Designing a minibinder for a Pentatominae E3 ubiquitin-protein ligase

A binder at this site has to cover oily side chains while accommodating the charges and exposed backbone beside them. The site combines a short helix with several loops, placing tryptophan, phenylalanine, leucine and valine among acidic residues. The target is an E3 ubiquitin-protein ligase from Pentatominae, possibly a single domain of it. Nothing here is measured experimentally; all structures and binding effects are computational predictions.

Target sequence: MSQIVLKCRQCRKQLLDSTISPILSGHNSVLDAKSIIYPYCDNDCEDIINSLYLEETSFPEWILSSVDEAGWKKGKVKCPKCSARVGSFDFVSGRKCKCNENVLPPLHLIKSKVDFQLIETLD

Starting binder, 90 residues: SEELRREIRRLIEESEEVLKEVARRADTPTLRRLARRVREAAEEFEGGRVENLEEARNMLNAMLSYAEKALRELKEAARRGLPAEAVFPN

Here is the predicted structure of the unmutated complex.
Amino acid sequence: MSQIVLKCRQCRKQLLDSTISPILSGHNSVLDAKSIIYPYCDNDCEDIINSLYLEETSFPEWILSSVDEAGWKKGKVKCPKCSARVGSFDFVSGRKCKCNENVLPPLHLIKSKVDFQLIETLD
Amino acid sequence: SEELRREIRRLIEESEEVLKEVARRADTPTLRRLARRVREAAEEFEGGRVENLEEARNMLNAMLSYAEKALRELKEAARRGLPAEAVFPN
């Protein structure tokens, strides 16, 4: 059983735990560790390759607080420890993936702003 | 449009109903802020002060989705004999 933890690249603060907050592609599919580490997209949707998405149903508390402060409209996602920009959210624009198949999930993290840690459960 | 206004009214009613059920099960600063935000959106809509109805619909739909997830998780926790703090520790 695999668990992915995302940390702020700047200060190493833990941002997300995939077992609590599933990490999504821009096509709303849950990504596993292999897909995050070795991304591939048949549709040439570069946004999917470079971004990691969340939907509102899985926001951790620190993200929800920022969303509440922005009135559930749009804003930047900043590390709760060091304030480095790690992503953004937008509930109101209804943006779609470049392939036009899906409305993007409302919040994304930028892959280059986070570090991945794979944690495997011992049996 | 009148169809969009009916949708917004429905989203407000559903959100407030769901959050009332949530409040009977858990009382956290996060859940109180969400309920306040929904009430504020309702007051703006009822007062005719919403400038962009599409954006209001989109944000209300997101808040309802979160509230429905919270209620489902609280009901599941209760069914398993877990306290509300297992779902919302803060």

The binder meets the target through its second helix (Thr30 to Arg37) and third helix (Glu55 to Lys69). Each variant is made from, and compared with, the working design, meaning the best so far.

Problem: How does E55D affect the thermodynamic favourability of binding?

Solution: It is predicted to go down. The binder's Glu55 rests against target Val92. Aspartate keeps the charge but is one carbon shorter, so it may lack the reach, although the variant's placement is too uncertain to tell.

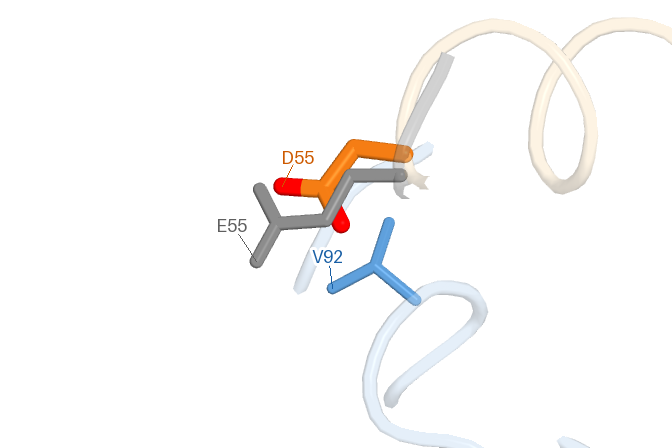
E55D beside target Val92, with the old side chain gray, the new one orange and the target's residues blue. Dashes in these pictures mark polar contacts in a single prediction; the discussion ignores those that don't recur across predictions.

Problem: Claim: the E55V variant binds better than the working design. Agree or disagree?

Solution: Disagree; predicted binding is far worse. Valine might seem a natural partner for target Val92, yet no reliable complex emerges. It lacks both glutamate's length and its charge, and either could matter.

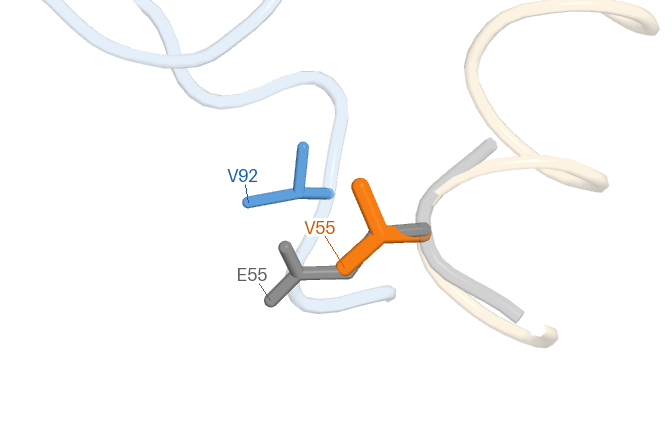
E55V near target Val92.

Problem: Is complex formation favoured or disfavoured by L34M with Y66D?

Solution: Strongly disfavoured, the prediction says. Binder Leu34 and Tyr66 both lie against target Trp72, and Tyr66 also covers Leu64. The variant has no well-defined pose. Putting a carboxylate on this oily patch is plausibly costly, but the two substitutions cannot be judged separately.

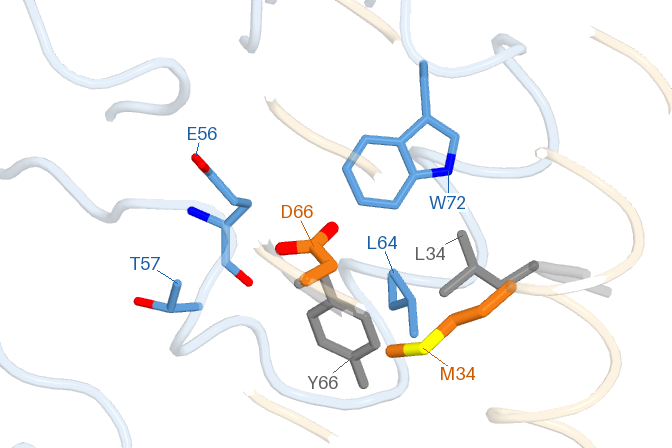
Y66D and L34M laid onto the earlier pose, with target Glu56, Thr57, Leu64 and Trp72.

Problem: Is the variant with R37E and E55Q worth pursuing for binding?

Solution: No, it is predicted to bind far worse. Binder Arg37 hydrogen-bonds to the backbone of target Asp68 and lies over Gly71. Glutamate there would bring negative charge toward an acid, while E55Q removes the charge beside target Val92. Either could explain why the binder finds no clear position.

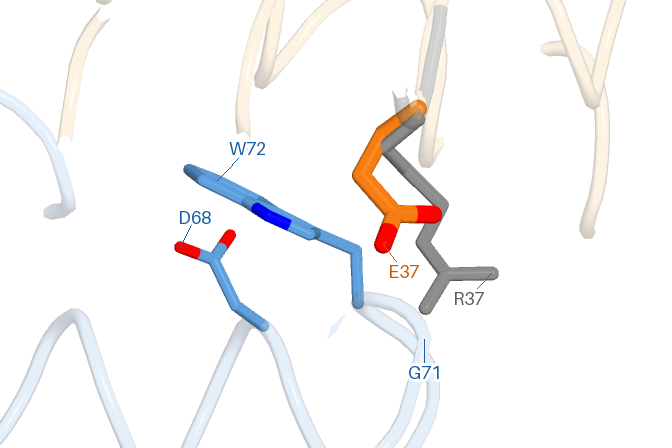
R37E on the earlier pose, near target Asp68, Gly71 and Trp72.

Problem: What do E55M and Y66K together do to the favourability of binding?

Solution: It falls sharply in the prediction. The pair removes the glutamate beside target Val92 and the aromatic ring on target Leu64 and Trp72. With no trustworthy pose, this variant alone cannot apportion the loss.

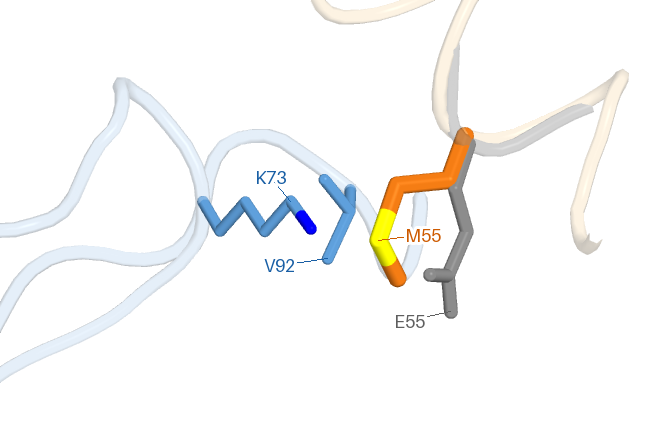
E55M on the earlier pose, near target Lys73 and Val92.

Problem: Claim: A62N makes a better binder. Agree or disagree?

Solution: Disagree; it is expected to bind far worse. The methyl group of binder Ala62 tucks against target Trp72 and Phe91. Asparagine is larger and polar, and probably fits poorly between these rings; the modelled complex becomes unreliable.

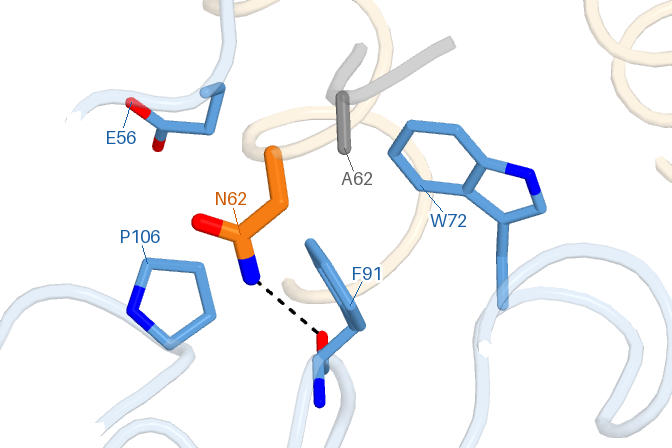
A62N among target Glu56, Trp72, Phe91 and Pro106.

Problem: Does Y66K alone favour or disfavour complex formation?

Solution: Neither; predicted binding is about equal. Binder Lys66 gives up tyrosine's contacts with target Leu64 and Trp72 for packing and a salt bridge with Glu56, and the pose shifts. Binder Arg36 takes over the salt bridge to target Asp68 from Arg33, which now leans on Leu64 and Trp72, while binder Thr30 and Leu34 lose their packing on those residues. Gains apparently offset losses, and the working design keeps Tyr66.

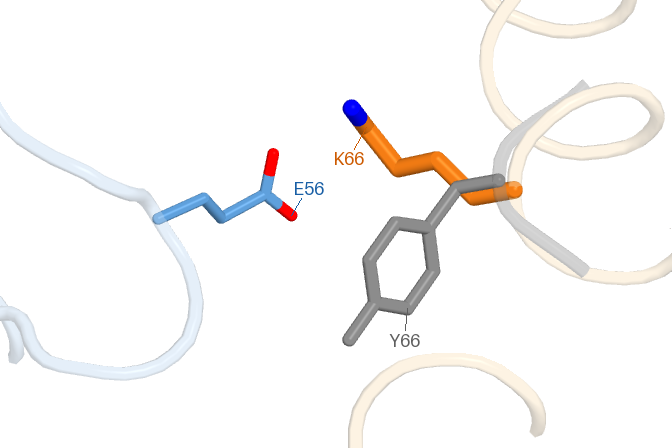
Y66K beside target Glu56, with the old binder laid onto the new pose.

Problem: Is L34Y worth pursuing for binding?

Solution: No, predicted binding is worse. Binder Tyr34 touches target Trp72 just as leucine does, so the contacts do not explain the decline. The broader ring may simply fit less comfortably.

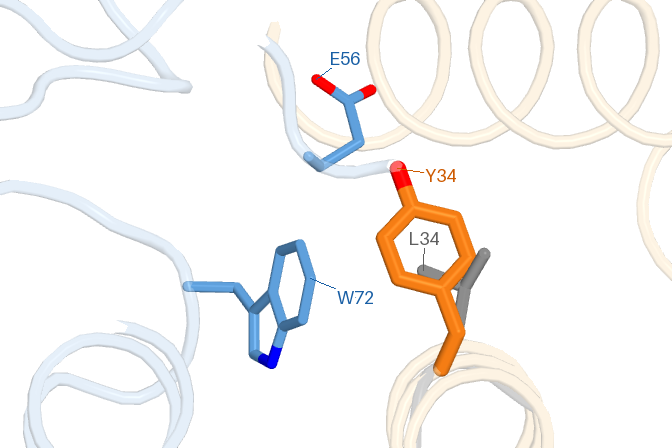
L34Y near target Glu56 and Trp72, with the old binder laid onto the new pose.

Problem: How does the favourability of binding respond to N58S with A62K?

Solution: It is computed to drop steeply, leaving no dependable pose. Binder Asn58 hydrogen-bonds to the backbone of target Val92, which the shorter serine may not reach. Lysine brings bulk and charge to the spot against target Trp72 and Phe91. Both could contribute.

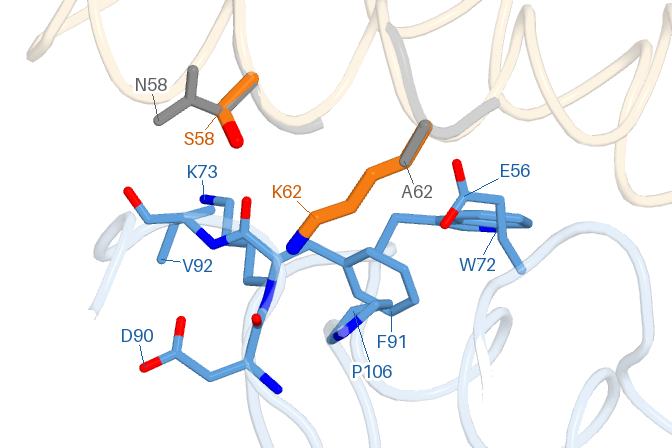
A62K and N58S on the earlier pose, with target residues including Trp72, Phe91 and Val92.

Problem: Claim: R37Y with N58M improves on the working design. Agree or disagree?

Solution: Disagree; the predicted binding is far worse and the pose uncertain. Both positions originally hydrogen-bond to target backbone, Arg37 at Asp68 and Asn58 at Val92. Tyrosine can still donate such a bond, whereas methionine's side chain cannot, making N58M the likelier but unproven cause.

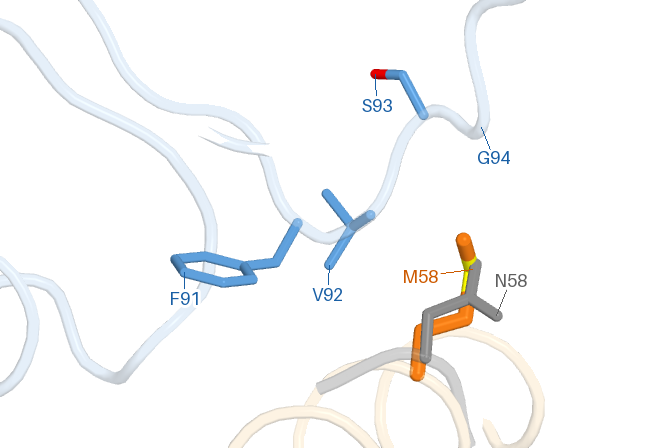
N58M beside target Phe91, Val92, Ser93 and Gly94.

Problem: Is complex formation favoured or disfavoured by R37Y with N61R?

Solution: Favoured, according to the prediction. Binder Tyr37 keeps the hydrogen bond to the backbone of target Asp68 and the contact with Gly71, and adds packing on Trp72. Binder Arg33 also settles against Asp68. Position 61 has no lasting target contact before or after, so the added ring is an appealing explanation, though neither substitution is tested alone. Both enter the working design.

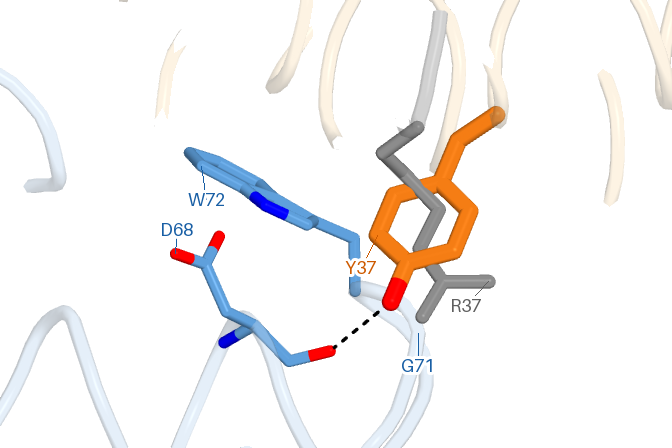
R37Y with target Asp68, Gly71 and Trp72.

Problem: Is Y66K worth pursuing in this updated working design?

Solution: No, it is predicted to bind far worse. Binder Tyr66 here touches target Glu56, Leu64 and Trp72, and with lysine no convincing pose is found. The earlier tolerance came with a rearrangement that may be unavailable alongside Tyr37 and Arg61. A substitution's effect can depend on its background.

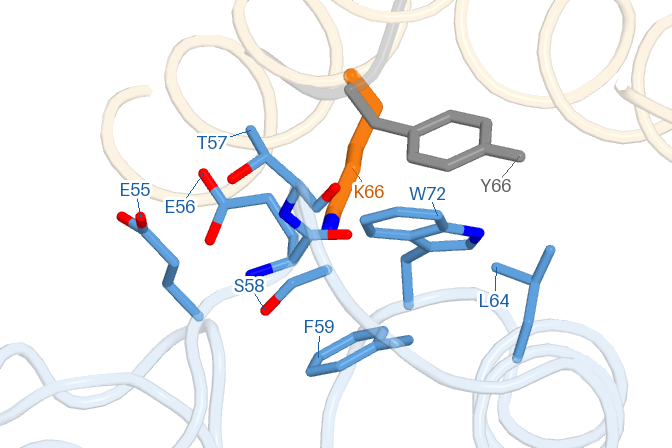
Y66K on the earlier pose, with target residues including Glu56, Leu64 and Trp72.

Problem: How is the favourability of binding affected by T30K?

Solution: The prediction has it rising greatly. In the working design, binder Thr30 only touches target Leu64. Lysine keeps that contact, adds Ser65 and forms a salt bridge with Glu61. It seems to suit this helix because its hydrocarbon stem can lie along the surface while its charged tip reaches the acid. T30K is carried forward.

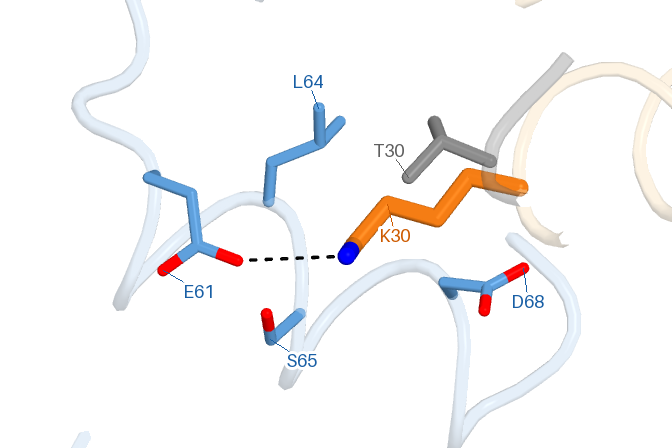
T30K with target Glu61, Leu64, Ser65 and Asp68.

Problem: Claim: N58W with A62L gives a better binder. Agree or disagree?

Solution: Disagree; modelled binding is far worse, with no credible pose. Tryptophan replaces the amide that bonds to and rests on target Val92, and leucine enlarges the side chain against target Trp72 and Phe91. Crowding is plausible at either position, even though the new residues are oily.

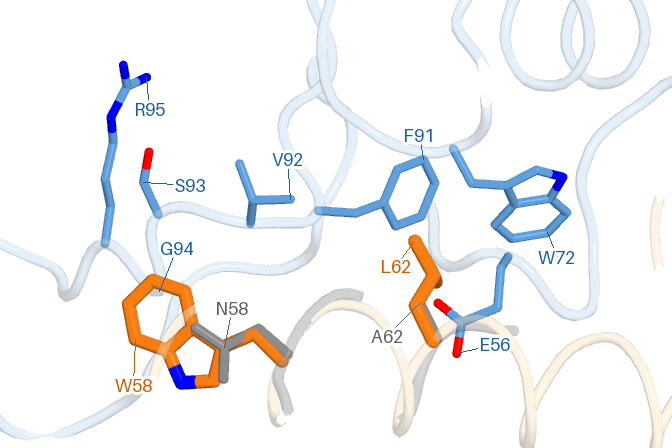
N58W and A62L on the earlier pose, with target residues including Trp72, Phe91 and Val92.

Problem: Does E17R favour or disfavour complex formation?

Solution: Neither; the predicted effect is negligible. Position 17, in the binder's first helix, has no persistent target contact with either charge. Binder Met59 loses its contact with target Val92 at no evident cost. The working design keeps Glu17.

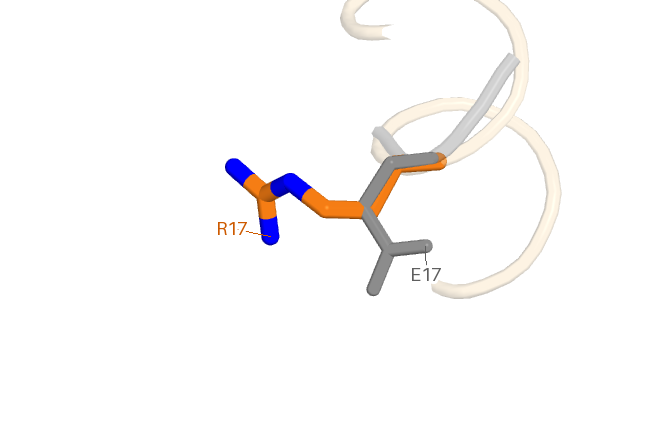
E17R, with no target residue close enough to be drawn.

Problem: Is the variant with E54F and Y66P worth pursuing for binding?

Solution: No, it is expected to bind far worse, and its placement is unresolved. Binder Glu54 only grazes target Val92, whereas Tyr66 covers Leu64 and Trp72. Proline removes that ring and may distort the third helix, although E54F could share the blame.

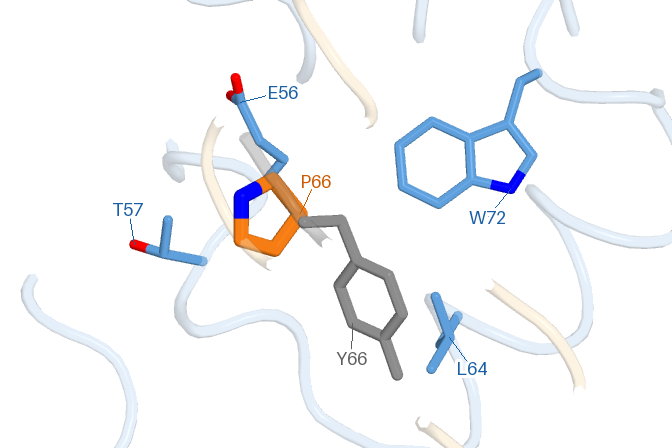
Y66P near target Glu56, Thr57, Leu64 and Trp72.

The best design overall carries T30K, R37Y and N61R. It is predicted to bind far better than the start, with a confidently modelled interface.

Final sequence: SEELRREIRRLIEESEEVLKEVARRADTPKLRRLARYVREAAEEFEGGRVENLEEARNMLRAMLSYAEKALRELKEAARRGLPAEAVFPN

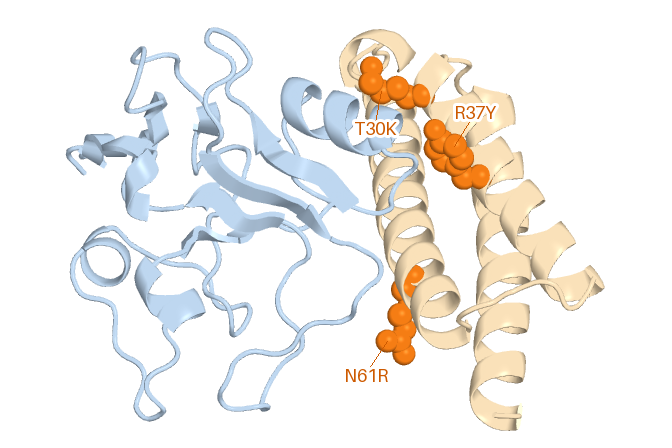
The final complex, with the target pale blue, the binder pale orange and the side chains that differ from the start as orange spheres.

The predictions favour a binder that surrounds target Trp72 with close-fitting side chains: Leu34, Tyr37, Met59, Ala62, Met63 and Tyr66. Position 62 appears to need a small nonpolar residue, position 34 prefers leucine to tyrosine, and position 66 is safest as an aromatic that also covers target Leu64.

Around that core, they favour long, positive residues facing the target's acids, with binder Lys30 at Glu61 and Arg33 at Asp68. Hydrogen-bonding side chains complete the rim: binder Tyr37 and Asn58 reach the backbone of target Asp68 and Val92, and binder Ser65 meets target Glu56. Binder Glu55, beside Val92, is best kept. The predictions argue against shortening it, adding bulk or polarity at 62, or giving up the amide at 58 or the ring at 66, though several of these cautions rest on paired substitutions.